The target is a Cro/C1-type helix-turn-helix DNA-binding protein from Flavobacteriales.

Target sequence: MDKLSKSICSYIAQNWIEESKSQRSFALDHAIDEKTVRRIKSDPDYIISLVTLKKICDARNIRLSEFLELLGY

Starting antibody Fv, numbered sequentially along each chain: VH: EVQLQQSGPELVQPGASVKISCKTSGYLSSSIHAHWVKQSHGKSLEWIGGILSSNGRTSYKQSFKDKATLTVDKSSSTAYMELNSLTSEDSAVYYCATGMLEYWGQGTLVTVSA VL: DILLTQSPAILSVSPGERVSFSCRASQSVGKMFHWFQQRINGSPRLLIEYADILASGIPSRFSGSGSGTDFTLTINSVESEDIADYYCQQFTKNIITFGSGTKLEIK

This is the structural model for those sequences.
């Protein structure tokens, strides 16, 4: 259970958030609030919602199913 | 149970090409993210690249971009790696792996002989 | 490219001893970091995912810790079947790299 959210958040943090100029700019570019960006990066107990993940994937121009396939799901 | 079955060993001449297959079975989904890894005798593991089966999108380690070509046949659940312009430096065991490297094939020995 | 430095190259221990493997990344990899075992003539086997999650089917004597740049694999009581090479691995910026490995030997 925790593995799925940890794999998703670890990937987003390390591969996408780290590329951005700031957590605020990432939040704006992906239509989510900055608090959510901080939780993805730093909160080991955070469980990302499907809606939030869909917004991030849409902004990255990647299908949700493709993103999950990339992670081995 | 997930299984990856690779094609058998290859003995090839310098300058030739070889194409190695990796057939997956036991997945609930037909979509896979396949990776290829080189291991020269007595040396560490070296990632070559990966391919998404759903759309054929690839990523490569820079040193392998001109050496390896990754493809996938989704209908047969088989990933392929072609190595071109073989030299003795390409002699190694080549592995396929899927997921985030959770499942591995048995390896394919490629020997490039004079 | 991110370099993974494993130390030491060889660990020699007696059965039942606690042993730790070290891996350092040249830049932060967060928790996108994994450990593998490779027995002689075998394929690599996933041991630890995301720095500290025990992979399916792996004995509980194995554990992992760390985040960012410094990572540790621990076997709390070494068994003879643990004789193998151990590799760390990271996945950032869509690139996978492996460490050079640490060989575990039994005295």
């Amino acid at each position: 259970m925790d593995k799925l959210s940890k794999s998703i958040c670890s990937y987003i943090a390390q591969n996408w958030i780290e590329e951005s100029k700031s957590q605020r700019s990432f939040a704006l570019d992906h239509a989510i609030d900055e608090k959510t960006v901080r939780r993805i990066k730093s909160d080991p107990d955070y469980i990302i919602s499907l809606v939030t993940l869909k917004k991030i994937c849409d902004a990255r121009n990647i299908r949700l199913s493709e993103f999950l396939e990339l992670l081995g799901y | 149970e997930v299984q990856l079955q690779q094609s058998g060993p290859e003995l090839v001449q310098p300058g030739a090409s070889v194409k190695i297959s990796c057939k997956t079975s036991g997945y609930l989904s037909s979509s896979i993210h396949a990776h290829w890894v080189k291991q020269s005798h007595g040396k560490s593991l070296e990632w070559i690249g990966g391919i998404l089966s759903s759309n054929g999108r690839t990523s490569y380690k820079q040193s392998f971009k001109d050496k390896a070509t990754l493809t996938v046949d989704k209908s047969s659940s088989t990933a392929y790696m072609e190595l071109n312009s073989l030299t003795s430096e390409d002699s190694a065991v080549y592995y396929c792996a899927t997921g985030m490297l959770e499942y591995w094939g048995q390896g394919t020995l490629v020997t490039v002989s004079a | 490219d991110i370099l993974l430095t494993q130390s030491p190259a060889i660990l020699s221990v007696s059965p039942g001893e606690r042993v730790s493997f070290s891996c350092r990344a040249s830049q932060s990899v967060g928790k996108m970091f994994h450990w593998f075992q490779q027995r002689i003539n075998g394929s690599p086997r996933l041991l630890i995912e995301y720095a500290d999650i025990l992979a399916s089917g792996i004995p509980s004597r194995f554990s992992g810790s760390g985040s960012g740049t410094d990572f540790t694999l621990t076997i709390n009581s070494v068994e003879s079947e643990d004789i193998a090479d151990y590799y760390c691995q990271q996945f950032t910026k869509n690139i996978i790299t492996f460490g050079s490995g640490t060989k575990l030997e039994i005295k």

All structures and binding effects described here came from a prediction model, not from laboratory measurements.

## Variant 1: CDR-H2 and CDR-L1

The mutations were heavy-chain L52Y/light-chain S28L. L52 had rested against target E69 and L70, while the backbone of S28 hydrogen-bonded to target Q14. This variant was expected to be a much weaker binder than the starting design, which remained the reference. It had no reliable pose. Either larger side chain might have crowded the interface.

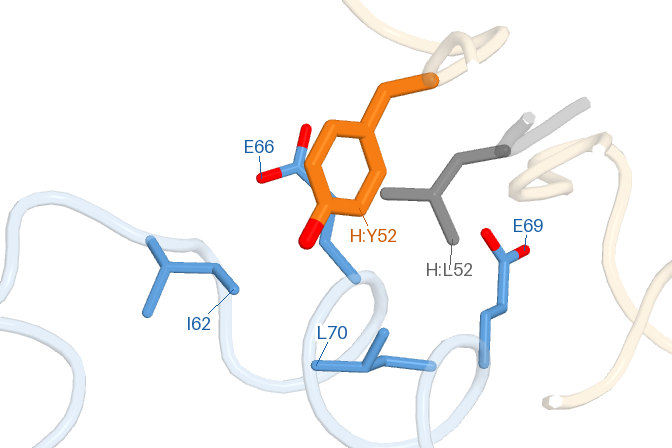
Heavy-chain L52Y near target E66, E69 and L70, with the old side chain gray, the new one orange and target residues blue. Only one of the repeated predictions is pictured each time, with dashes for its possible hydrogen bonds; the text follows the consensus of the predictions, so the two can differ.

## Variant 2: CDR-L3

Light-chain F91Y added a hydroxyl to a ring that only grazed target N15. The result was expected to be a stronger binder and became the reference. Y91 packed against target Y11 and N15, and its backbone hydrogen-bonded to N15. The more polar ring probably sat better on this partly aromatic, partly polar patch.

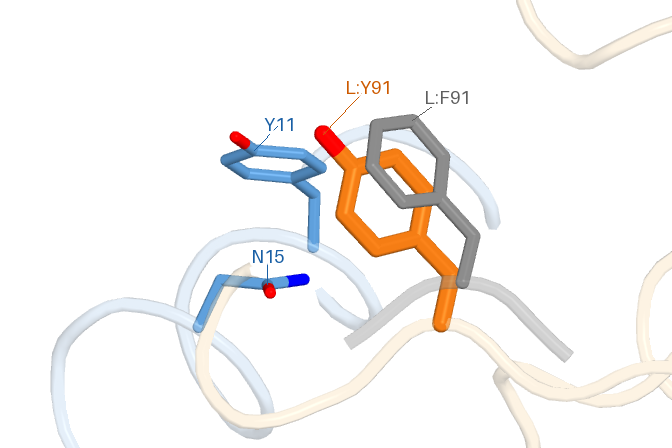
Light-chain F91Y beside target Y11 and N15.

## Variant 3: CDR-H1 and CDR-H2

Heavy-chain H33Y/L52M replaced two residues that both leaned on target L70. Predicted to bind more strongly, the pair was carried forward as the new reference. Y33 covered target E69 as well as L70, and M52 lay against target E66 and E69. Heavy-chain S54 also gained a backbone hydrogen bond to E69, and heavy-chain M100 reached target Y11. A broader ring and a flexible methionine may have fitted this helix more closely, though neither was tested alone.

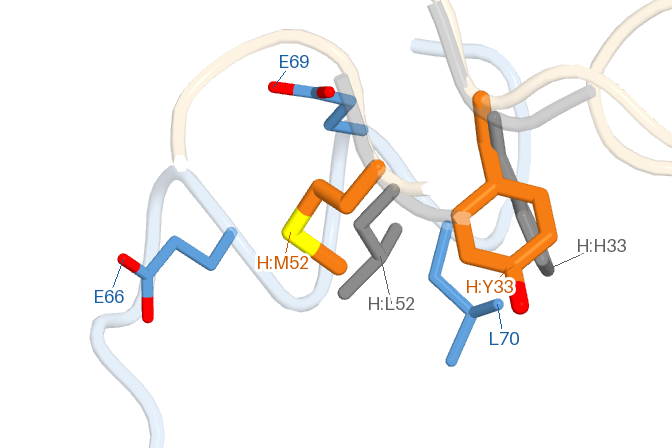
Heavy-chain H33Y/L52M with target E66, E69 and L70.

## Variant 4: CDR-H2 and the framework

In heavy-chain N55S/light-chain E49D, both side chains were shortened. N55 had hydrogen-bonded to target E66, and the framework residue E49 had packed against target K3 and formed a salt bridge with it. A much weaker binder was expected, and the model could not place it with confidence. Aspartate kept the charge but was one carbon shorter, so it may have fallen short of K3. Serine may likewise have missed E66.

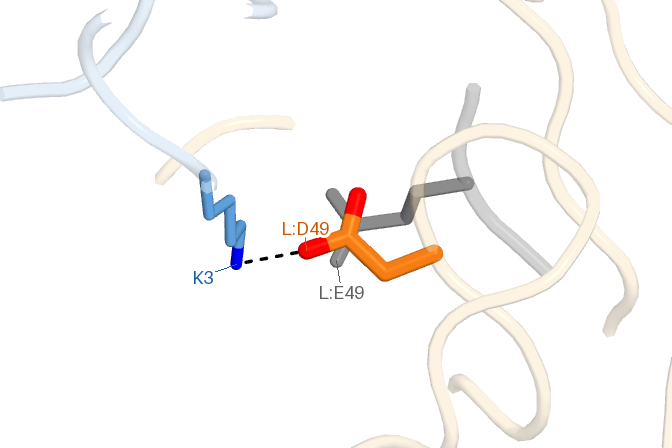
Light-chain E49D next to target K3.

## Variant 5: CDR-H2 and CDR-L2

Next came heavy-chain S54Y/light-chain I53V. S54 had held target E69 through backbone and side-chain hydrogen bonds, and I53 had lain against target K3 and K6. The variant was expected to bind far more weakly, with no dependable pose. Tyrosine probably could not reproduce serine's short-range bond to the carboxylate, while valine offered the lysines less surface. Either could have been responsible.

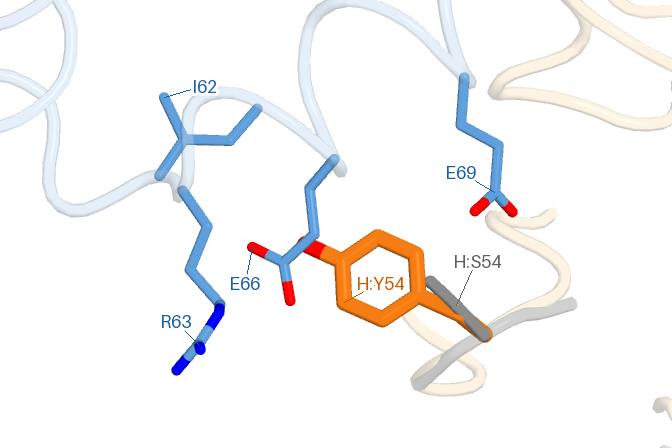
Heavy-chain S54Y overlaid on the reference pose, near target I62, R63, E66 and E69.

## Variant 6: CDR-L1 and CDR-L2

Light-chain V29I/Y50S changed a valine that just brushed target Q14 and a tyrosine that spanned target K6, S7 and S10. Predicted binding fell sharply, and no convincing complex emerged. Losing the ring seemed the likelier cause, since serine could cover little of that helical surface.

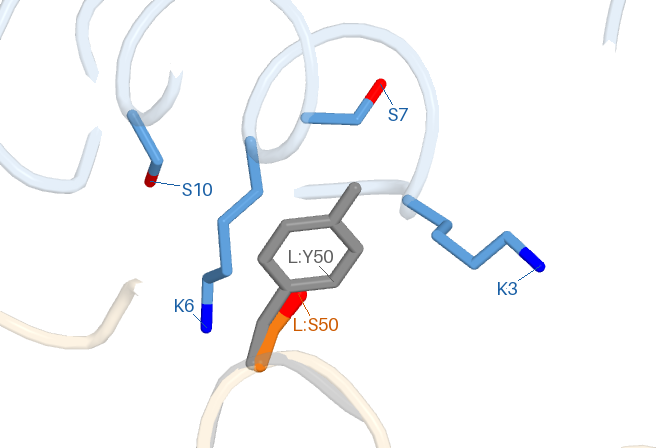
Light-chain Y50S placed on the reference pose, with target K3, K6, S7 and S10.

## Variant 7: CDR-L3

Light-chain Y91F/K93S restored the original phenylalanine and shortened a nearby lysine. Y91 had contacted target Y11 and N15, and the backbone of K93 had hydrogen-bonded to target Q14 and N15. This too was expected to be a much weaker binder, and its pose was uncertain. Reversing variant 2 probably cost something, but the starting design had docked with F91, so K93S may have contributed by unsettling the loop.

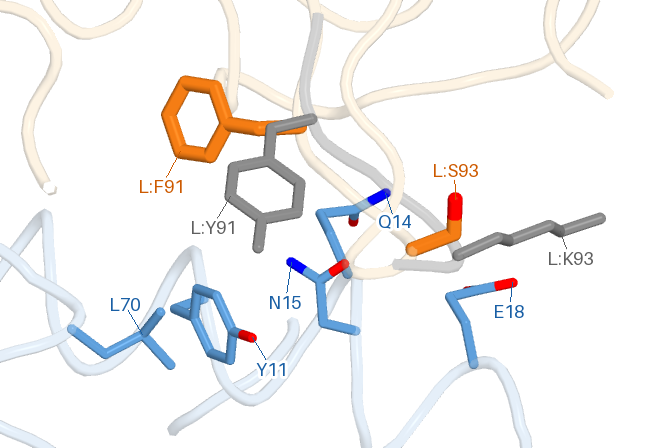
Light-chain Y91F/K93S superimposed on the reference pose, near target Y11, Q14, N15 and E18.

## Variant 8: CDR-H2

Heavy-chain N55S was tried alone, replacing the amide that hydrogen-bonded to target E66. It was expected to be about as strong a binder as the reference, which stayed in place. S55 hardly reached E66, and light-chain N94 lost a hydrogen bond to the backbone of target N15. The E66 bond therefore looked dispensable, pointing to light-chain E49D, alone or in combination, as the problem in variant 4.

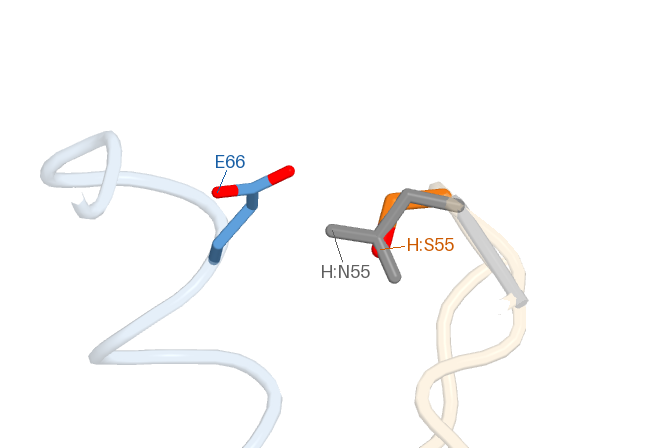
Heavy-chain N55S and target E66.

## Variant 9: CDR-H1 and CDR-L2

Heavy-chain Y33R/light-chain Y50D swapped two aromatic residues for charged ones. Y33 had covered target E69 and L70, and Y50 had covered target K6, S7 and S10. The prediction was a far weaker binder without a trustworthy pose. Each new charge complemented a nearby target residue, but that apparently could not make up for the lost ring packing.

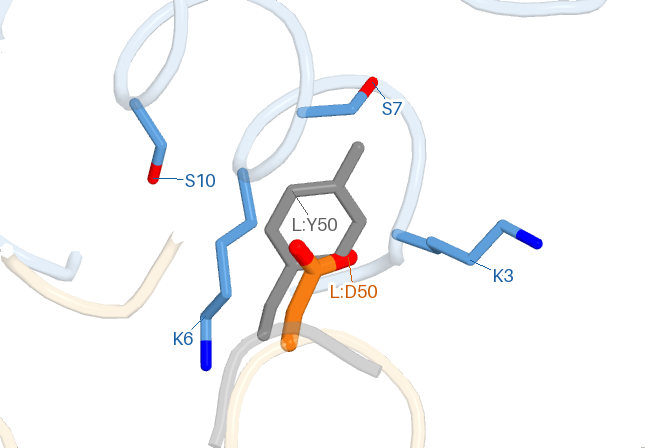
Light-chain Y50D laid onto the reference pose, beside target K3, K6, S7 and S10.

## Variant 10: CDR-L1 and CDR-L3

The mutations here were light-chain G30L/N94D. G30 had made only marginal contact with target Q14, whereas N94 had hydrogen-bonded to target N15 and E19. The variant was expected to be a much weaker binder.

It still docked, with L30 against target A13, Q14 and E18, and D94 hydrogen-bonded to target Y11 and N15. However, the bond to E19 disappeared, as did packing of heavy-chain Y33 on target E69, heavy-chain M100 on Y11 and light-chain I53 on target K3. Aspartate may have been repelled by E19, or leucine may have shifted the whole Fv.

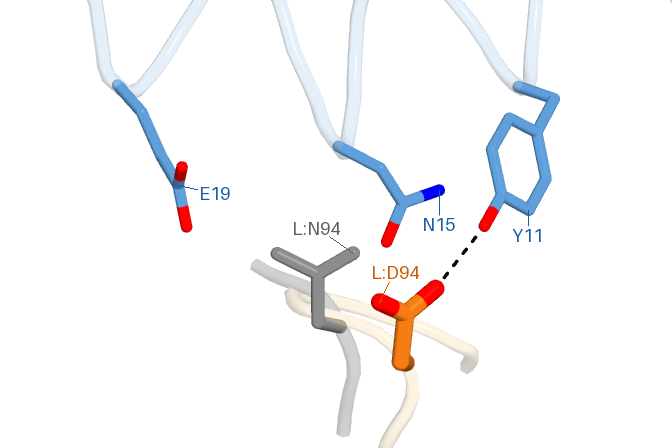
Light-chain N94D among target Y11, N15 and E19.

## Variant 11: CDR-L1 and CDR-L3

Light-chain K31Y/N94G replaced a lysine that sat near the like-charged target K6, along with the asparagine bonded to target N15 and E19. Expected to be a stronger binder, it took over as the reference.

Y31 packed against target K6 and P44, while G94 kept only a backbone bond to N15. The backbones of light-chain S28 and Y50 gained bonds to target Q14 and K6 respectively, and light-chain K93 settled against target E18, although light-chain T92 lost a bond to the Q14 backbone. Trading repulsion for packing was a plausible explanation, but glycine may also have relaxed CDR-L3. The N94 side chain was evidently not essential here.

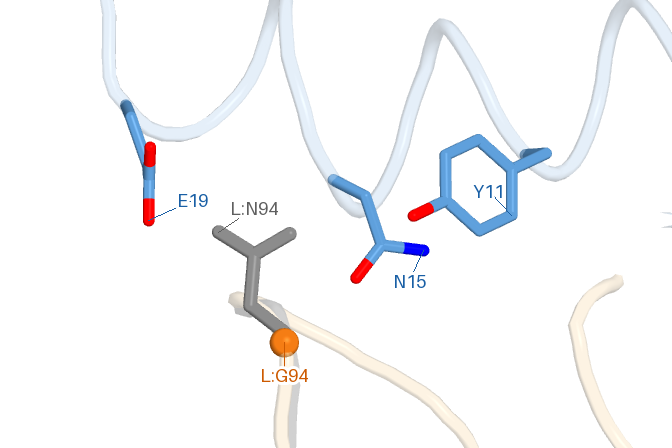
Light-chain N94G with target Y11, N15 and E19.

## Variant 12: CDR-L2

Light-chain Y50N was a single mutation of the tyrosine that packed on target K6, S7 and S10 and bonded to K6 through its backbone. On its own, it made the design a much weaker predicted binder, with no credible pose. This isolated the importance of position 50, where a small amide apparently could not substitute for a broad ring.

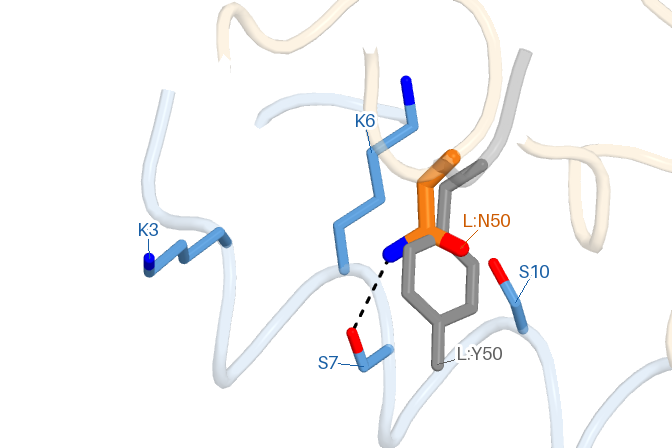
Light-chain Y50N near target K3, K6, S7 and S10.

## Variant 13: CDR-H2

Heavy-chain N55S was repeated on the newer reference, where N55 still hydrogen-bonded to target E66. Expected binding was essentially unchanged, and the mutation was not kept. Serine again only skimmed E66, suggesting that the bond added little in either background.

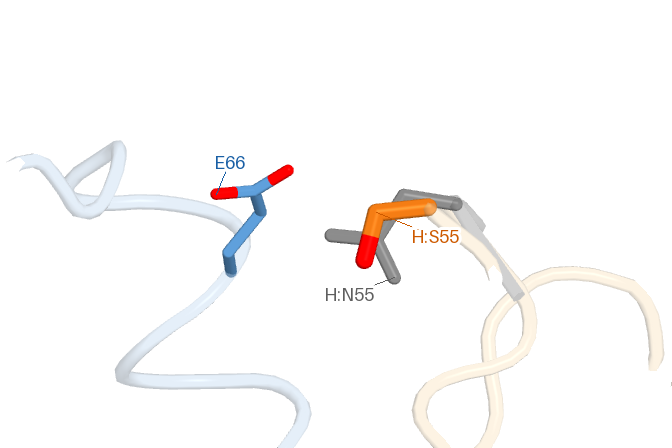
Heavy-chain N55S beside target E66.

## Variant 14: CDR-L2 and CDR-L3

Light-chain Y50V/Y91P removed the ring lying on target K6, S7 and S10 and the ring lying on target Y11 and N15. The outcome was a far weaker predicted binder. V50 retained the K6 contacts but lost S7 and S10, and P91 scarcely touched N15. Light-chain T92 and K93 also lost hydrogen bonds to target Q14, and K93 left target E18. Valine was probably too small, while proline may have distorted CDR-L3.

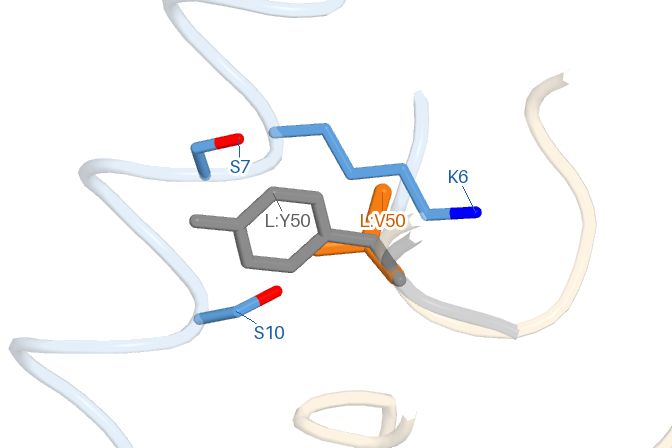
Light-chain Y50V with target K6, S7 and S10.

## Variant 15: CDR-H2 and CDR-L2

Heavy-chain S53G/light-chain Y50F took a hydroxyl from each chain. S53 had bonded to target E69 through both backbone and side chain, and Y50 had rested on target K6, S7 and S10. The variant was expected to be neither a stronger nor a weaker binder, so the reference stood. G53 kept the backbone bond, and F50 reproduced all of the tyrosine's contacts. The ring, rather than its hydroxyl, seemed to be what mattered at position 50.

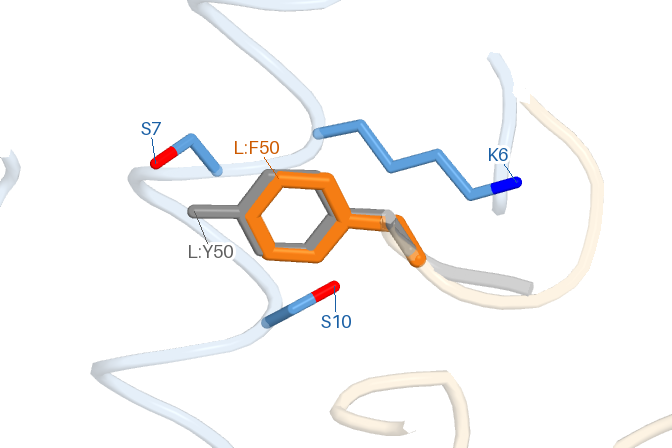
Light-chain Y50F against target K6, S7 and S10.

## Variant 16: CDR-H1 and CDR-L2

Heavy-chain S31N/light-chain Y50R altered a serine in glancing contact with target E69 and the tyrosine over target K6, S7 and S10. A much weaker binder was expected, and the model found no reliable arrangement. Arginine was the likelier cause, because it removed the ring and brought positive charge toward target K3 and K6.

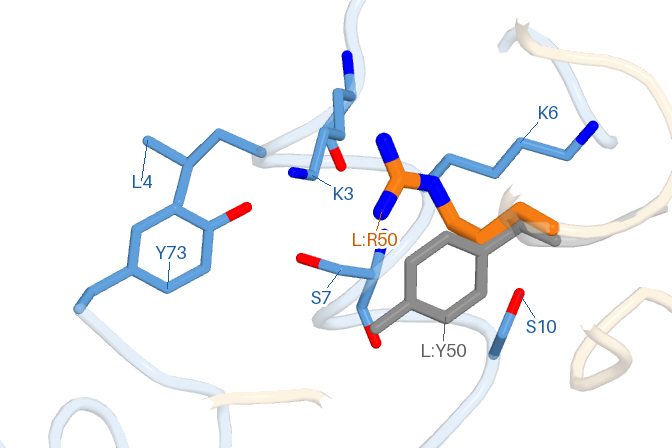
Light-chain Y50R overlaid on the reference pose, near target K3, K6, S7 and S10.

## Variant 17: CDR-H2 and CDR-L3

Heavy-chain N55S/light-chain Y91S replaced the asparagine bonded to target E66 and the tyrosine packed on target Y11 and N15. It was expected to be a weaker binder and was not adopted. Neither serine made lasting contact with the target. Light-chain T92 and K93 lost contacts with target Q14 and E18, while heavy-chain M52 and M100 picked up target L70 and Y73 respectively. Since N55S alone had been neutral, Y91S probably caused the drop, with the missing ring leaving CDR-L3 less well supported.

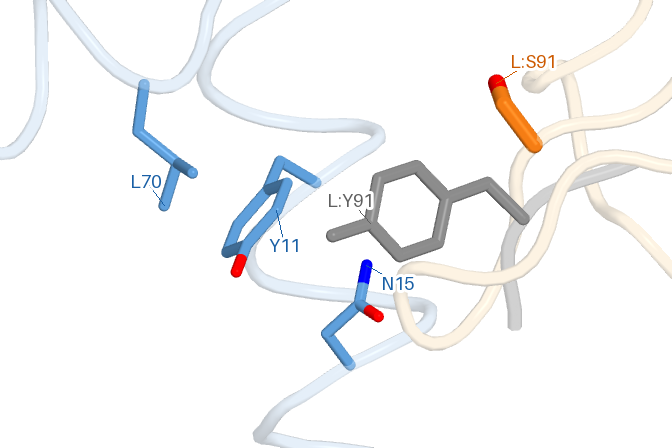
Light-chain Y91S near target Y11, N15 and L70.

## The resulting design and the target's preferences

The best design was variant 11, carrying heavy-chain H33Y/L52M and light-chain K31Y/F91Y/N94G. It was expected to be a much stronger binder than the starting Fv, although confidence in its modelled interface was only moderate.

Final sequence: VH: EVQLQQSGPELVQPGASVKISCKTSGYLSSSIYAHWVKQSHGKSLEWIGGIMSSNGRTSYKQSFKDKATLTVDKSSSTAYMELNSLTSEDSAVYYCATGMLEYWGQGTLVTVSA VL: DILLTQSPAILSVSPGERVSFSCRASQSVGYMFHWFQQRINGSPRLLIEYADILASGIPSRFSGSGSGTDFTLTINSVESEDIADYYCQQYTKGIITFGSGTKLEIK

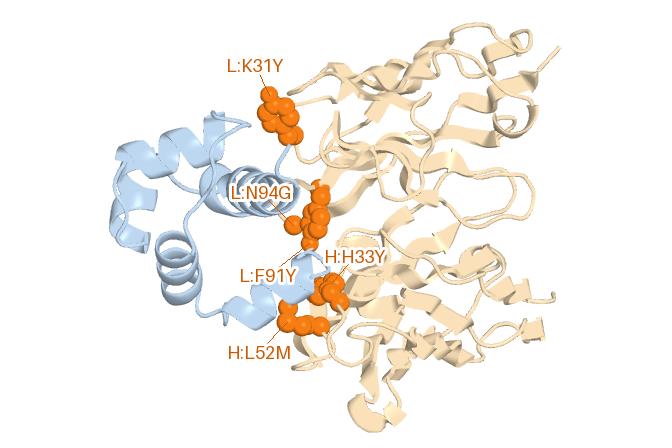
The final complex, with the target pale blue, the binder pale orange and side chains that differ from the start shown as orange spheres.

Along the target's N-terminal helix, the predictions favored light-chain aromatics: tyrosine or phenylalanine at 50 over K6, S7 and S10, and tyrosine at 91 against Y11 and N15. Light-chain Y31, beside target K6 and P44, was favored together with G94. Light-chain E49 and D52 supplied salt bridges to target K3 and K6, while light-chain residues 92 to 94 held target Q14 and N15, largely through backbone bonds.

At the target's C-terminal helix, the predictions favored heavy-chain Y33 and M52 together, packed across target E66, E69 and L70, with a small hydrogen-bonding residue at heavy-chain 54 facing E69. The side-chain bonds of heavy-chain S53 and N55 appeared optional.

The clearest thing to avoid was losing the ring at light-chain 50 or 91. Evidence from paired mutations also argued, less firmly, against shortening light-chain E49, putting tyrosine at heavy-chain 52 or 54, and placing positive charge near target K6 or negative charge near target E19.